# Side-chain recognition between a minibinder and an NLP1-9 GAF domain

The target is an NLP1-9 GAF domain-containing protein from Planctomycetota, possibly a single domain of that protein. Its partner is a helical minibinder of 73 residues.

Target sequence: MDSAKMLSTMEGICNQHGWHLGVFYLLEDDRLNCAGQETCIKNPHLRAYQEECKKYKFKKGVGVPGRVWQNQNYEWVNNVQNLDVSEYPRAAPAKTMGIKASLGVPYKQDGNFMGVMEFFNINKVECDSAMVQDIMKKCGG

Starting binder: NKEEVIEQAEKVVEEVKSIGDPEEAFQILLAAYDALEEYPDDPEANELKEKVDELMTKAAKKVFAKQYEEANQ

Backbone model:
């Protein structure tokens, strides 16, 4: 995977659409794993959450990253604090950090699924189909 | 005002050393961080934000460790 291109894409999306944190879950064997260098932090207090994300590895169908991987389509959550741990394994740290809106999208390079980009906002954000379509296109979809 | 916000944030930095509950410490630090953000071009406020951010990260990691232990019981 071209990590520099992936990071540039994430940074551009965060800047253009006002996301407070972007992270990437790389597909490695049978897990999505956050390497930690593939991140965009627009709000410094979310650094602790980005570091905590490194502790979570997602199987297909588990959590937002796992469901995005399984479905090969975006998942929008208006407020992750309304989800329990069975739906969102990171529920407790997300609540502590004040994270509300979340968007997960499949990231592809040359038609190959590489992993899942996730974007977070500390405010509730209603799903905007034009924004999602733009982000999906930028992520190779 | 700026001087009051800086003085209060300095007090918070000292007070959190004696706060045993890391979630309480994080919330107090976050309030100080938000107040300092009102002065984005002030060098003293920015230097203090870096200290507050470092303490916030430390407190959050303690909260997360407790959450992880509870989830694995």

The site on the target comprises loop residues Lys42 and Asn43, helical positions from Pro44 to Lys55, and the helical residues Ala92, Pro93, Thr96 and Met97. Every structure and outcome here is computed, and none comes from measurement.

Each mutant is made from the best design so far and compared with it. At first this is the starting binder, which the modelling cannot place reliably on the target.

## D53E/F64R

Binder residues Asp53 and Phe64, both in helix 3, have no assignable partners. They become glutamate and arginine, and the predicted outcome for binding is a decline. The mutant's placement is also uncertain, and the two effects cannot be separated.

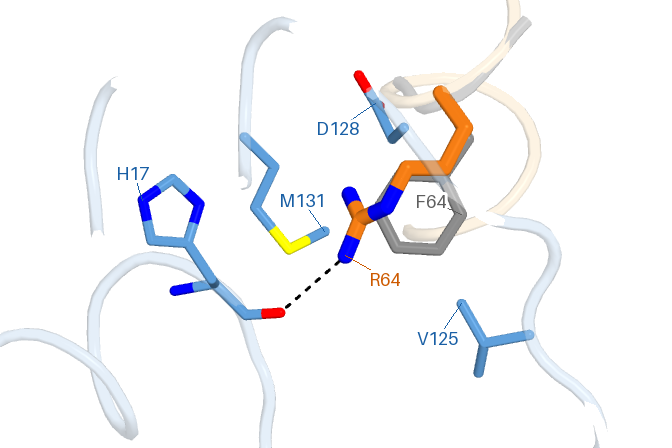
F64R near target His17, Val125, Asp128 and Met131, with the old binder overlaid on the new pose (old side chain gray, new orange, target blue). The close-ups each come from a single predicted structure, whose polar contacts are dashed; a bond that most other predictions lack is treated as absent in the text.

## F64G

Glycine replaces Phe64, whose contacts are undefined. The expected consequence is weakened binding. No reliable pose emerges, but glycine offers no side chain to bury and generally destabilizes helices.

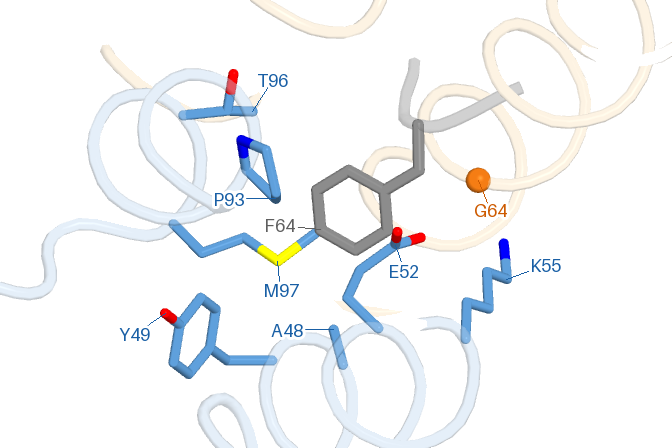
F64G with target Ala48, Tyr49, Glu52, Pro93 and Met97.

## K61Y/F64V

Lys61, another helix 3 residue without known partners, becomes tyrosine, while Phe64 becomes valine. Once both are introduced, the modelled interaction weakens. Docking remains ambiguous, and neither substitution can be singled out.

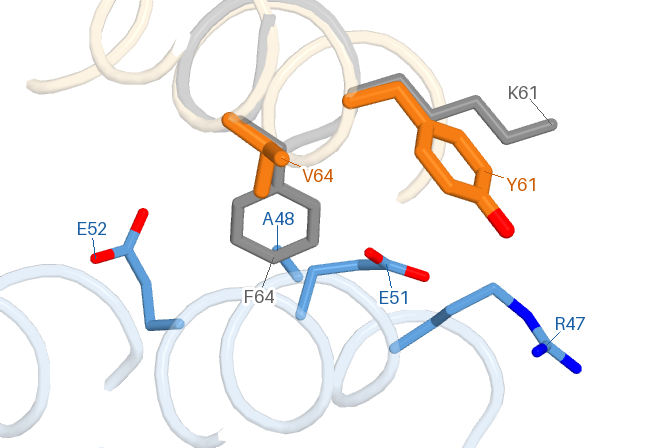
K61Y/F64V near target Arg47, Ala48, Glu51 and Glu52, with the old binder overlaid on the new pose.

## F64L

Phe64, still unplaced, is changed to leucine. The computed result is a decline, again without a dependable pose. Leucine is nonpolar and suits helices, so the size or flatness of the ring may matter.

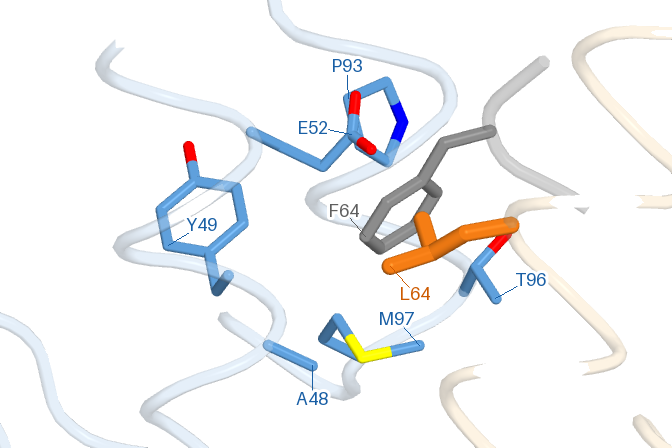
F64L with target Ala48, Tyr49, Glu52, Pro93 and Met97.

## D53Y

Asp53, with no established contacts, gives way to a bulky tyrosine. The predicted consequence is weaker binding. The complex is too poorly defined to show why.

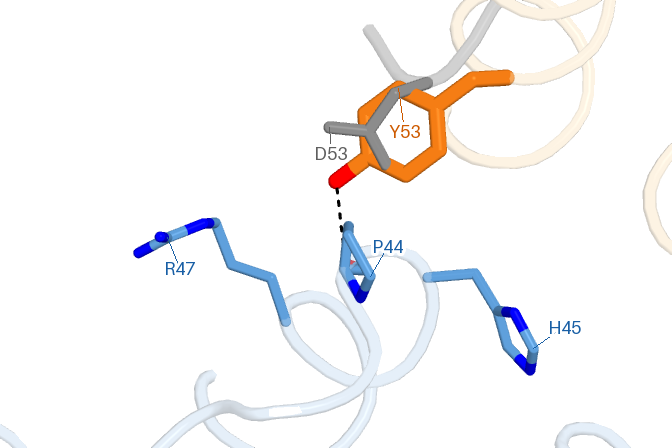
D53Y with target Pro44, His45 and Arg47.

## F26G/Q67A

Phe26 in helix 2 and Gln67 in helix 3, neither with known partners, shrink to glycine and alanine. With both in place, the predicted interaction persists about unaltered. Gly26 grazes the target's Thr96 and Ala67 rests against its Pro93, but these contacts bring no evident advantage, and the mutant is set aside.

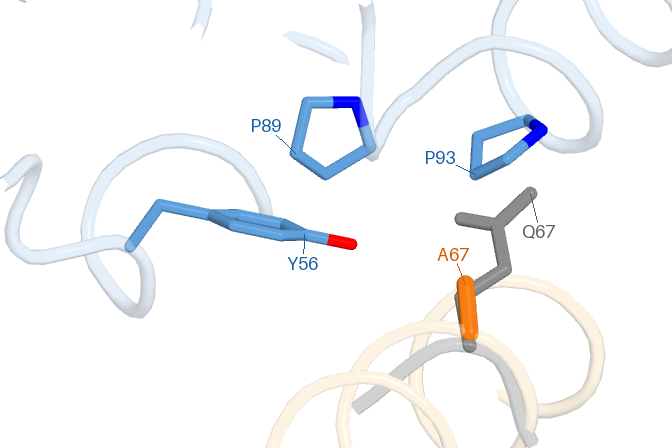
Q67A near target Tyr56, Pro89 and Pro93, with the old binder overlaid on the new pose.

## F64R

Arginine alone now replaces the unplaced Phe64. The modelled outcome is a decline, with docking unresolved. A flexible, charged chain appears to be a poor stand-in for the ring, even with Asp53 intact.

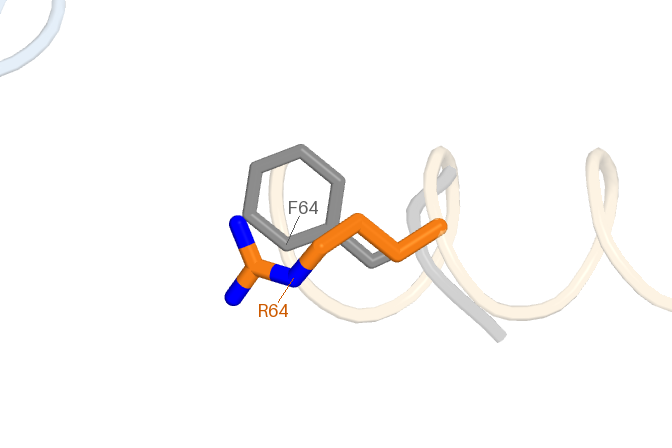
F64R with the old binder overlaid on the new pose and no target residue close enough to draw.

## A60I

Ala60 in helix 3, which has no defined contacts, is enlarged to isoleucine. The predicted consequence is strengthened binding, and this mutant becomes the best design so far.

The binder now settles into a defined position, with Ile60 against the target's Thr96 and Met97. The branched hydrocarbon probably reaches a nonpolar surface that alanine's methyl group cannot cover, anchoring the helix.

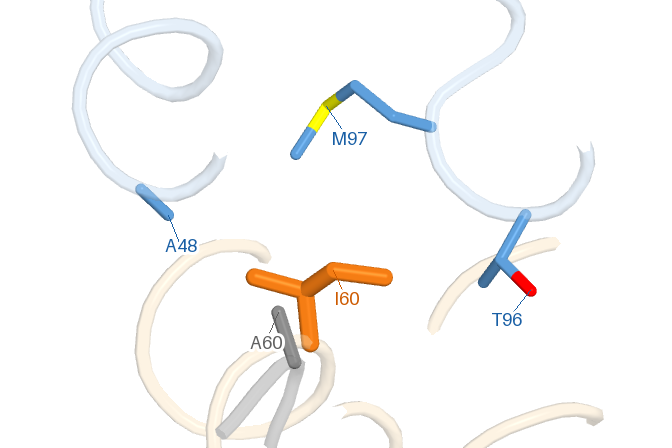
A60I with target Ala48, Thr96 and Met97.

## D53S

In the Ile60 design, Asp53 lies against the target's Pro44 and His45 and hydrogen-bonds to both the backbone and side chain of His45. Once serine is introduced, the computed interaction strengthens, and D53S is carried forward.

Ser53 retains only the side-chain hydrogen bond, so the contacts alone do not explain the gain. A small neutral hydroxyl may cost less to strip of water than a carboxylate. That would fit the earlier declines with tyrosine and glutamate, although both were undocked and glutamate was never tested alone.

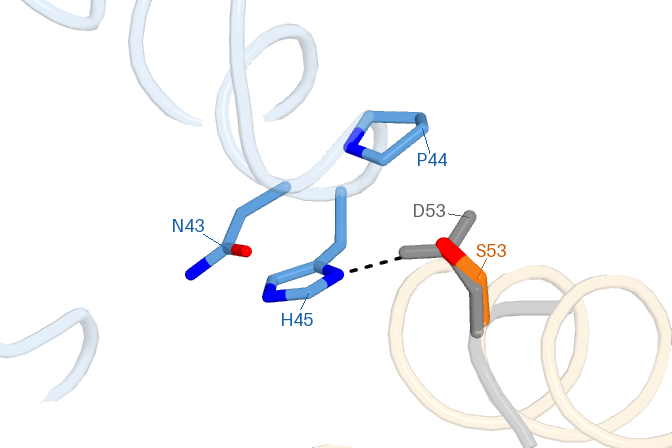
D53S with target Asn43, Pro44 and His45.

## E54D

Glu54 in helix 3 makes no lasting contact with the target. It is shortened to aspartate, and the predicted outcome is essentially no change. Asp54 keeps the charge and likewise engages nothing, which probably explains the indifference. Glu54 stays.

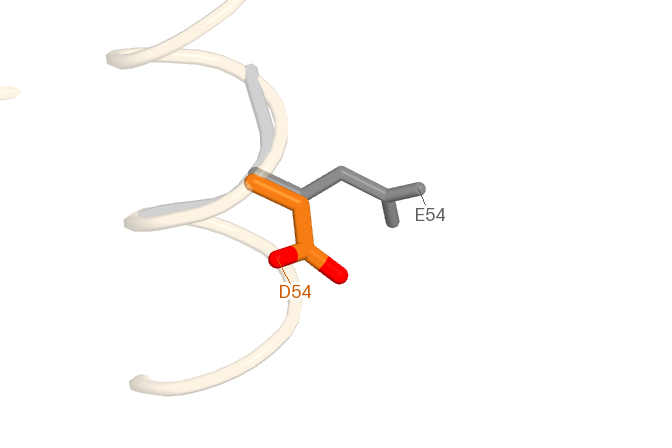
E54D, with no target residue close enough to draw.

## F64G

In the docked binder, Phe64 nestles among the target's Ala48, Tyr49, Glu52, Pro93 and Met97. Replacing it with glycine has the expected consequence of greatly weakened binding.

The defined pose is lost. The ring spans both helical stretches of the site, and its removal probably empties the center of the interface.

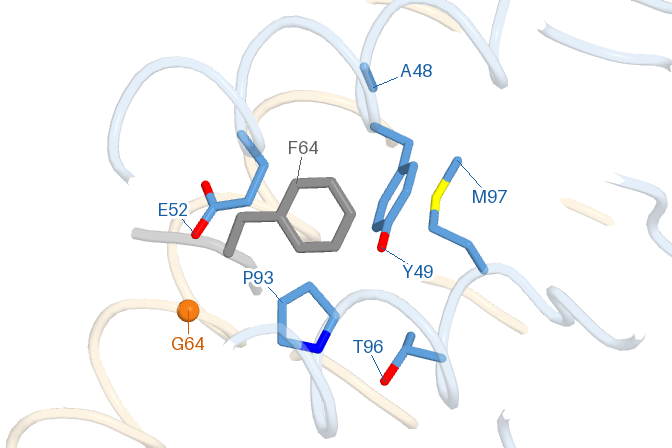
F64G with target Ala48, Tyr49, Glu52, Pro93 and Met97.

## F26L

Phe26 only brushes the target's Thr96 and Met97. Once leucine takes its place, the modelled interaction weakens sharply.

Leu26 still skims Thr96, but contacts shift elsewhere. The binder's Ile60 leaves Thr96 and meets His45, Phe64 loses Tyr49, and Tyr68 loses Lys55. Phe26 may therefore help position helix 3. Its earlier removal in F26G/Q67A perhaps cost little because that parent had no settled interface to disturb.

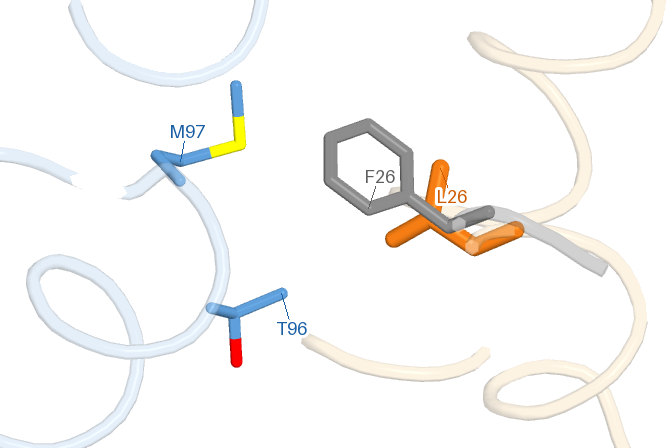
F26L with target Thr96 and Met97.

## L30K/K61R

Leu30 in helix 2 lightly touches the target's His45, and Lys61 just reaches its Ala48. They become lysine and arginine, respectively. The predicted outcome is an improvement, and both are carried forward.

Lys30 has no stable partner on the target, whereas Arg61 forms a salt bridge with Glu51, plausibly helped by its long reach and broad guanidinium group. The binder's Tyr33 also gains a hydrogen bond to the target's Asn43. Either new interaction could contribute, and neither substitution can take the credit alone.

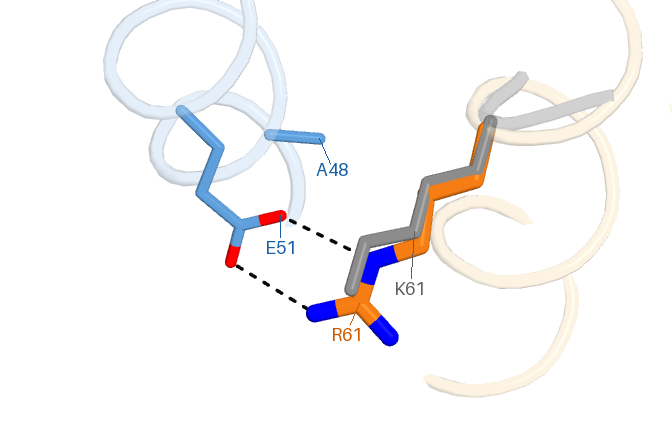
K61R with target Ala48 and Glu51.

## Y33F

Tyr33 in helix 2 lies against the target's Asn43 and His45 and hydrogen-bonds to Asn43. Phenylalanine removes only its hydroxyl. The computed consequence is much weaker binding.

Phe33 keeps both packing contacts but cannot form the hydrogen bond. This suggests that the polar link to the target's loop is a major part of tyrosine's contribution.

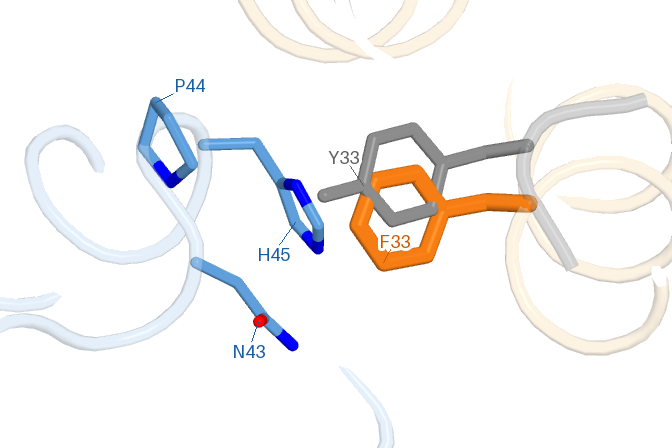
Y33F with target Asn43, Pro44 and His45.

## F26Y/Y33F

Phe26, at the fringe of the target's Thr96 and Met97, gains a hydroxyl, while Tyr33 loses the one bonded to Asn43. With both changes, the predicted interaction weakens markedly.

Tyr26 grazes His45 as well as Thr96 and Met97, and Phe33 packs without a hydrogen bond. The binder's Ser53 also loses a bond to the His45 backbone that is present in the best design so far. Y33F alone causes a large decline, so Tyr26 offers no rescue, but its own effect is unclear.

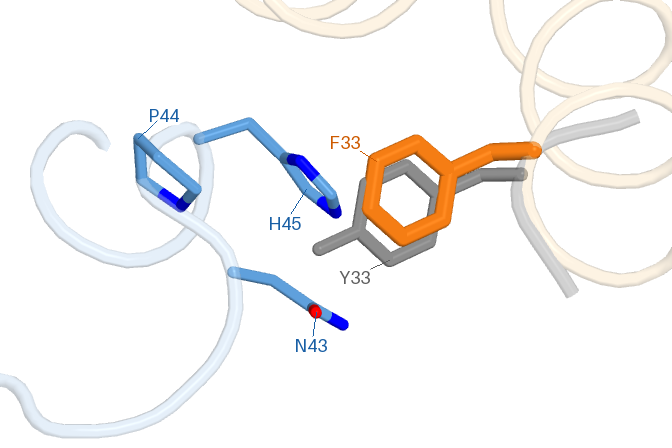
Y33F in the double mutant, with target Asn43, Pro44 and His45.

## F26Y/F64G

Phe26, lightly touching the target's Thr96 and Met97, becomes tyrosine, and Phe64, seated between the site's helical stretches, becomes glycine. The modelled outcome is a steep decline. The binder can no longer be placed reliably, as with F64G alone, so the missing ring is probably explanation enough.

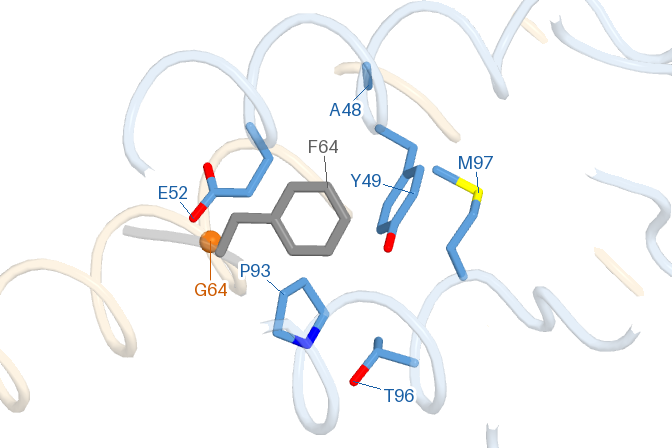
F64G with target Ala48, Tyr49, Glu52, Pro93 and Met97, the mutant overlaid on the earlier design's pose.

## F64V

Valine replaces Phe64 amid the target's Ala48, Tyr49, Glu52, Pro93 and Met97. The expected consequence is severely weakened binding, and the pose becomes indeterminate. Valine is probably too short to span this surface. Together with the leucine result, this suggests that hydrophobicity alone is insufficient.

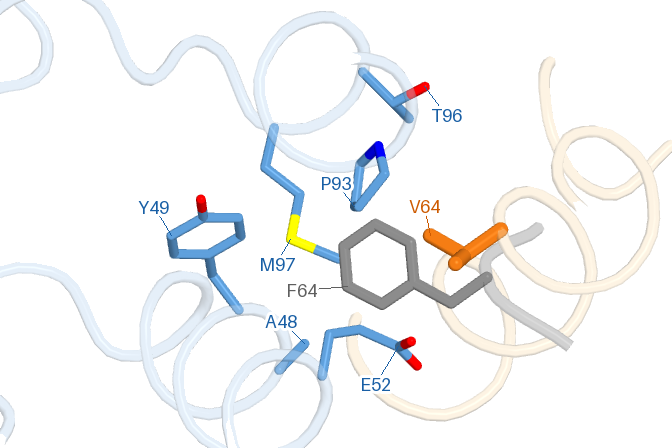
F64V with target Ala48, Tyr49, Glu52, Pro93 and Met97.

## T57V

Thr57 in helix 3 makes glancing contact with the target's His45 and Ala48. Once valine is introduced, exchanging a hydroxyl for a methyl, the predicted interaction weakens.

Val57 packs against His45, but the hydrogen bonds from the binder's Tyr33 to Asn43 and from Ser53 to the His45 backbone disappear. The closer nonpolar contact may nudge these polar partners out of alignment.

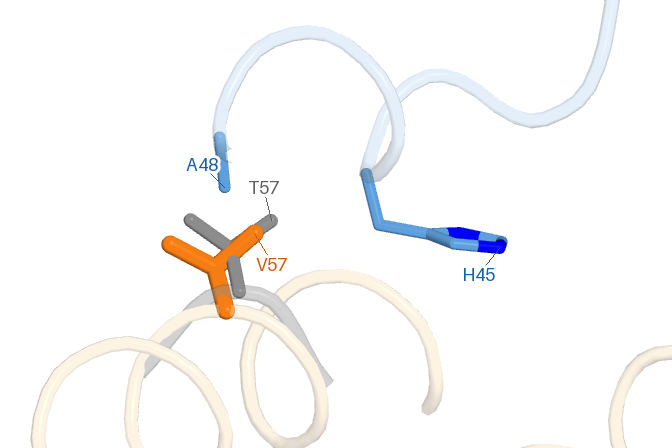
T57V with target His45 and Ala48.

## What this target wants from a binder

The best design overall carries L30K/D53S/A60I/K61R. It is predicted to bind far better than the starting binder, through a confidently modelled interface.

Final binder: NKEEVIEQAEKVVEEVKSIGDPEEAFQILKAAYDALEEYPDDPEANELKEKVSELMTKAIRKVFAKQYEEANQ

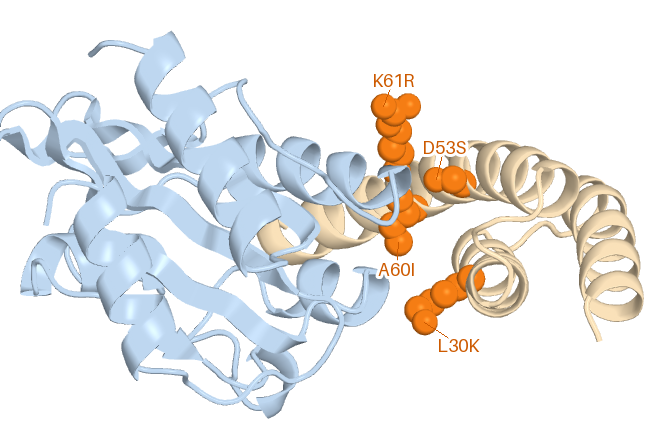
The final complex, with the target pale blue, the binder pale orange and the side chains that differ from the start as orange spheres.

The predictions favor a nonpolar center on binder helix 3, with phenylalanine at 64 spanning the target's Tyr49, Pro93 and their neighbors, and isoleucine at 60 covering Thr96 and Met97. Phenylalanine is also preferred at 26, apparently as a support.

Around this center they favor specific polar partners: tyrosine at 33 for the target's Asn43, a small serine at 53 for His45, and arginine at 61 for Glu51, tested only alongside Lys30. The binder's Met56 on His45, Gln67 on Ala92 and Thr96, and Tyr68 on Lys55 complete the interface, though none is tested alone.

The predictions disfavor smaller or charged residues at 64, leucine at 26, bulk at 53, and loss of the hydroxyl at 33 or 57. Added packing near the target's His45 appears to be a poor trade when it costs the surrounding hydrogen bonds.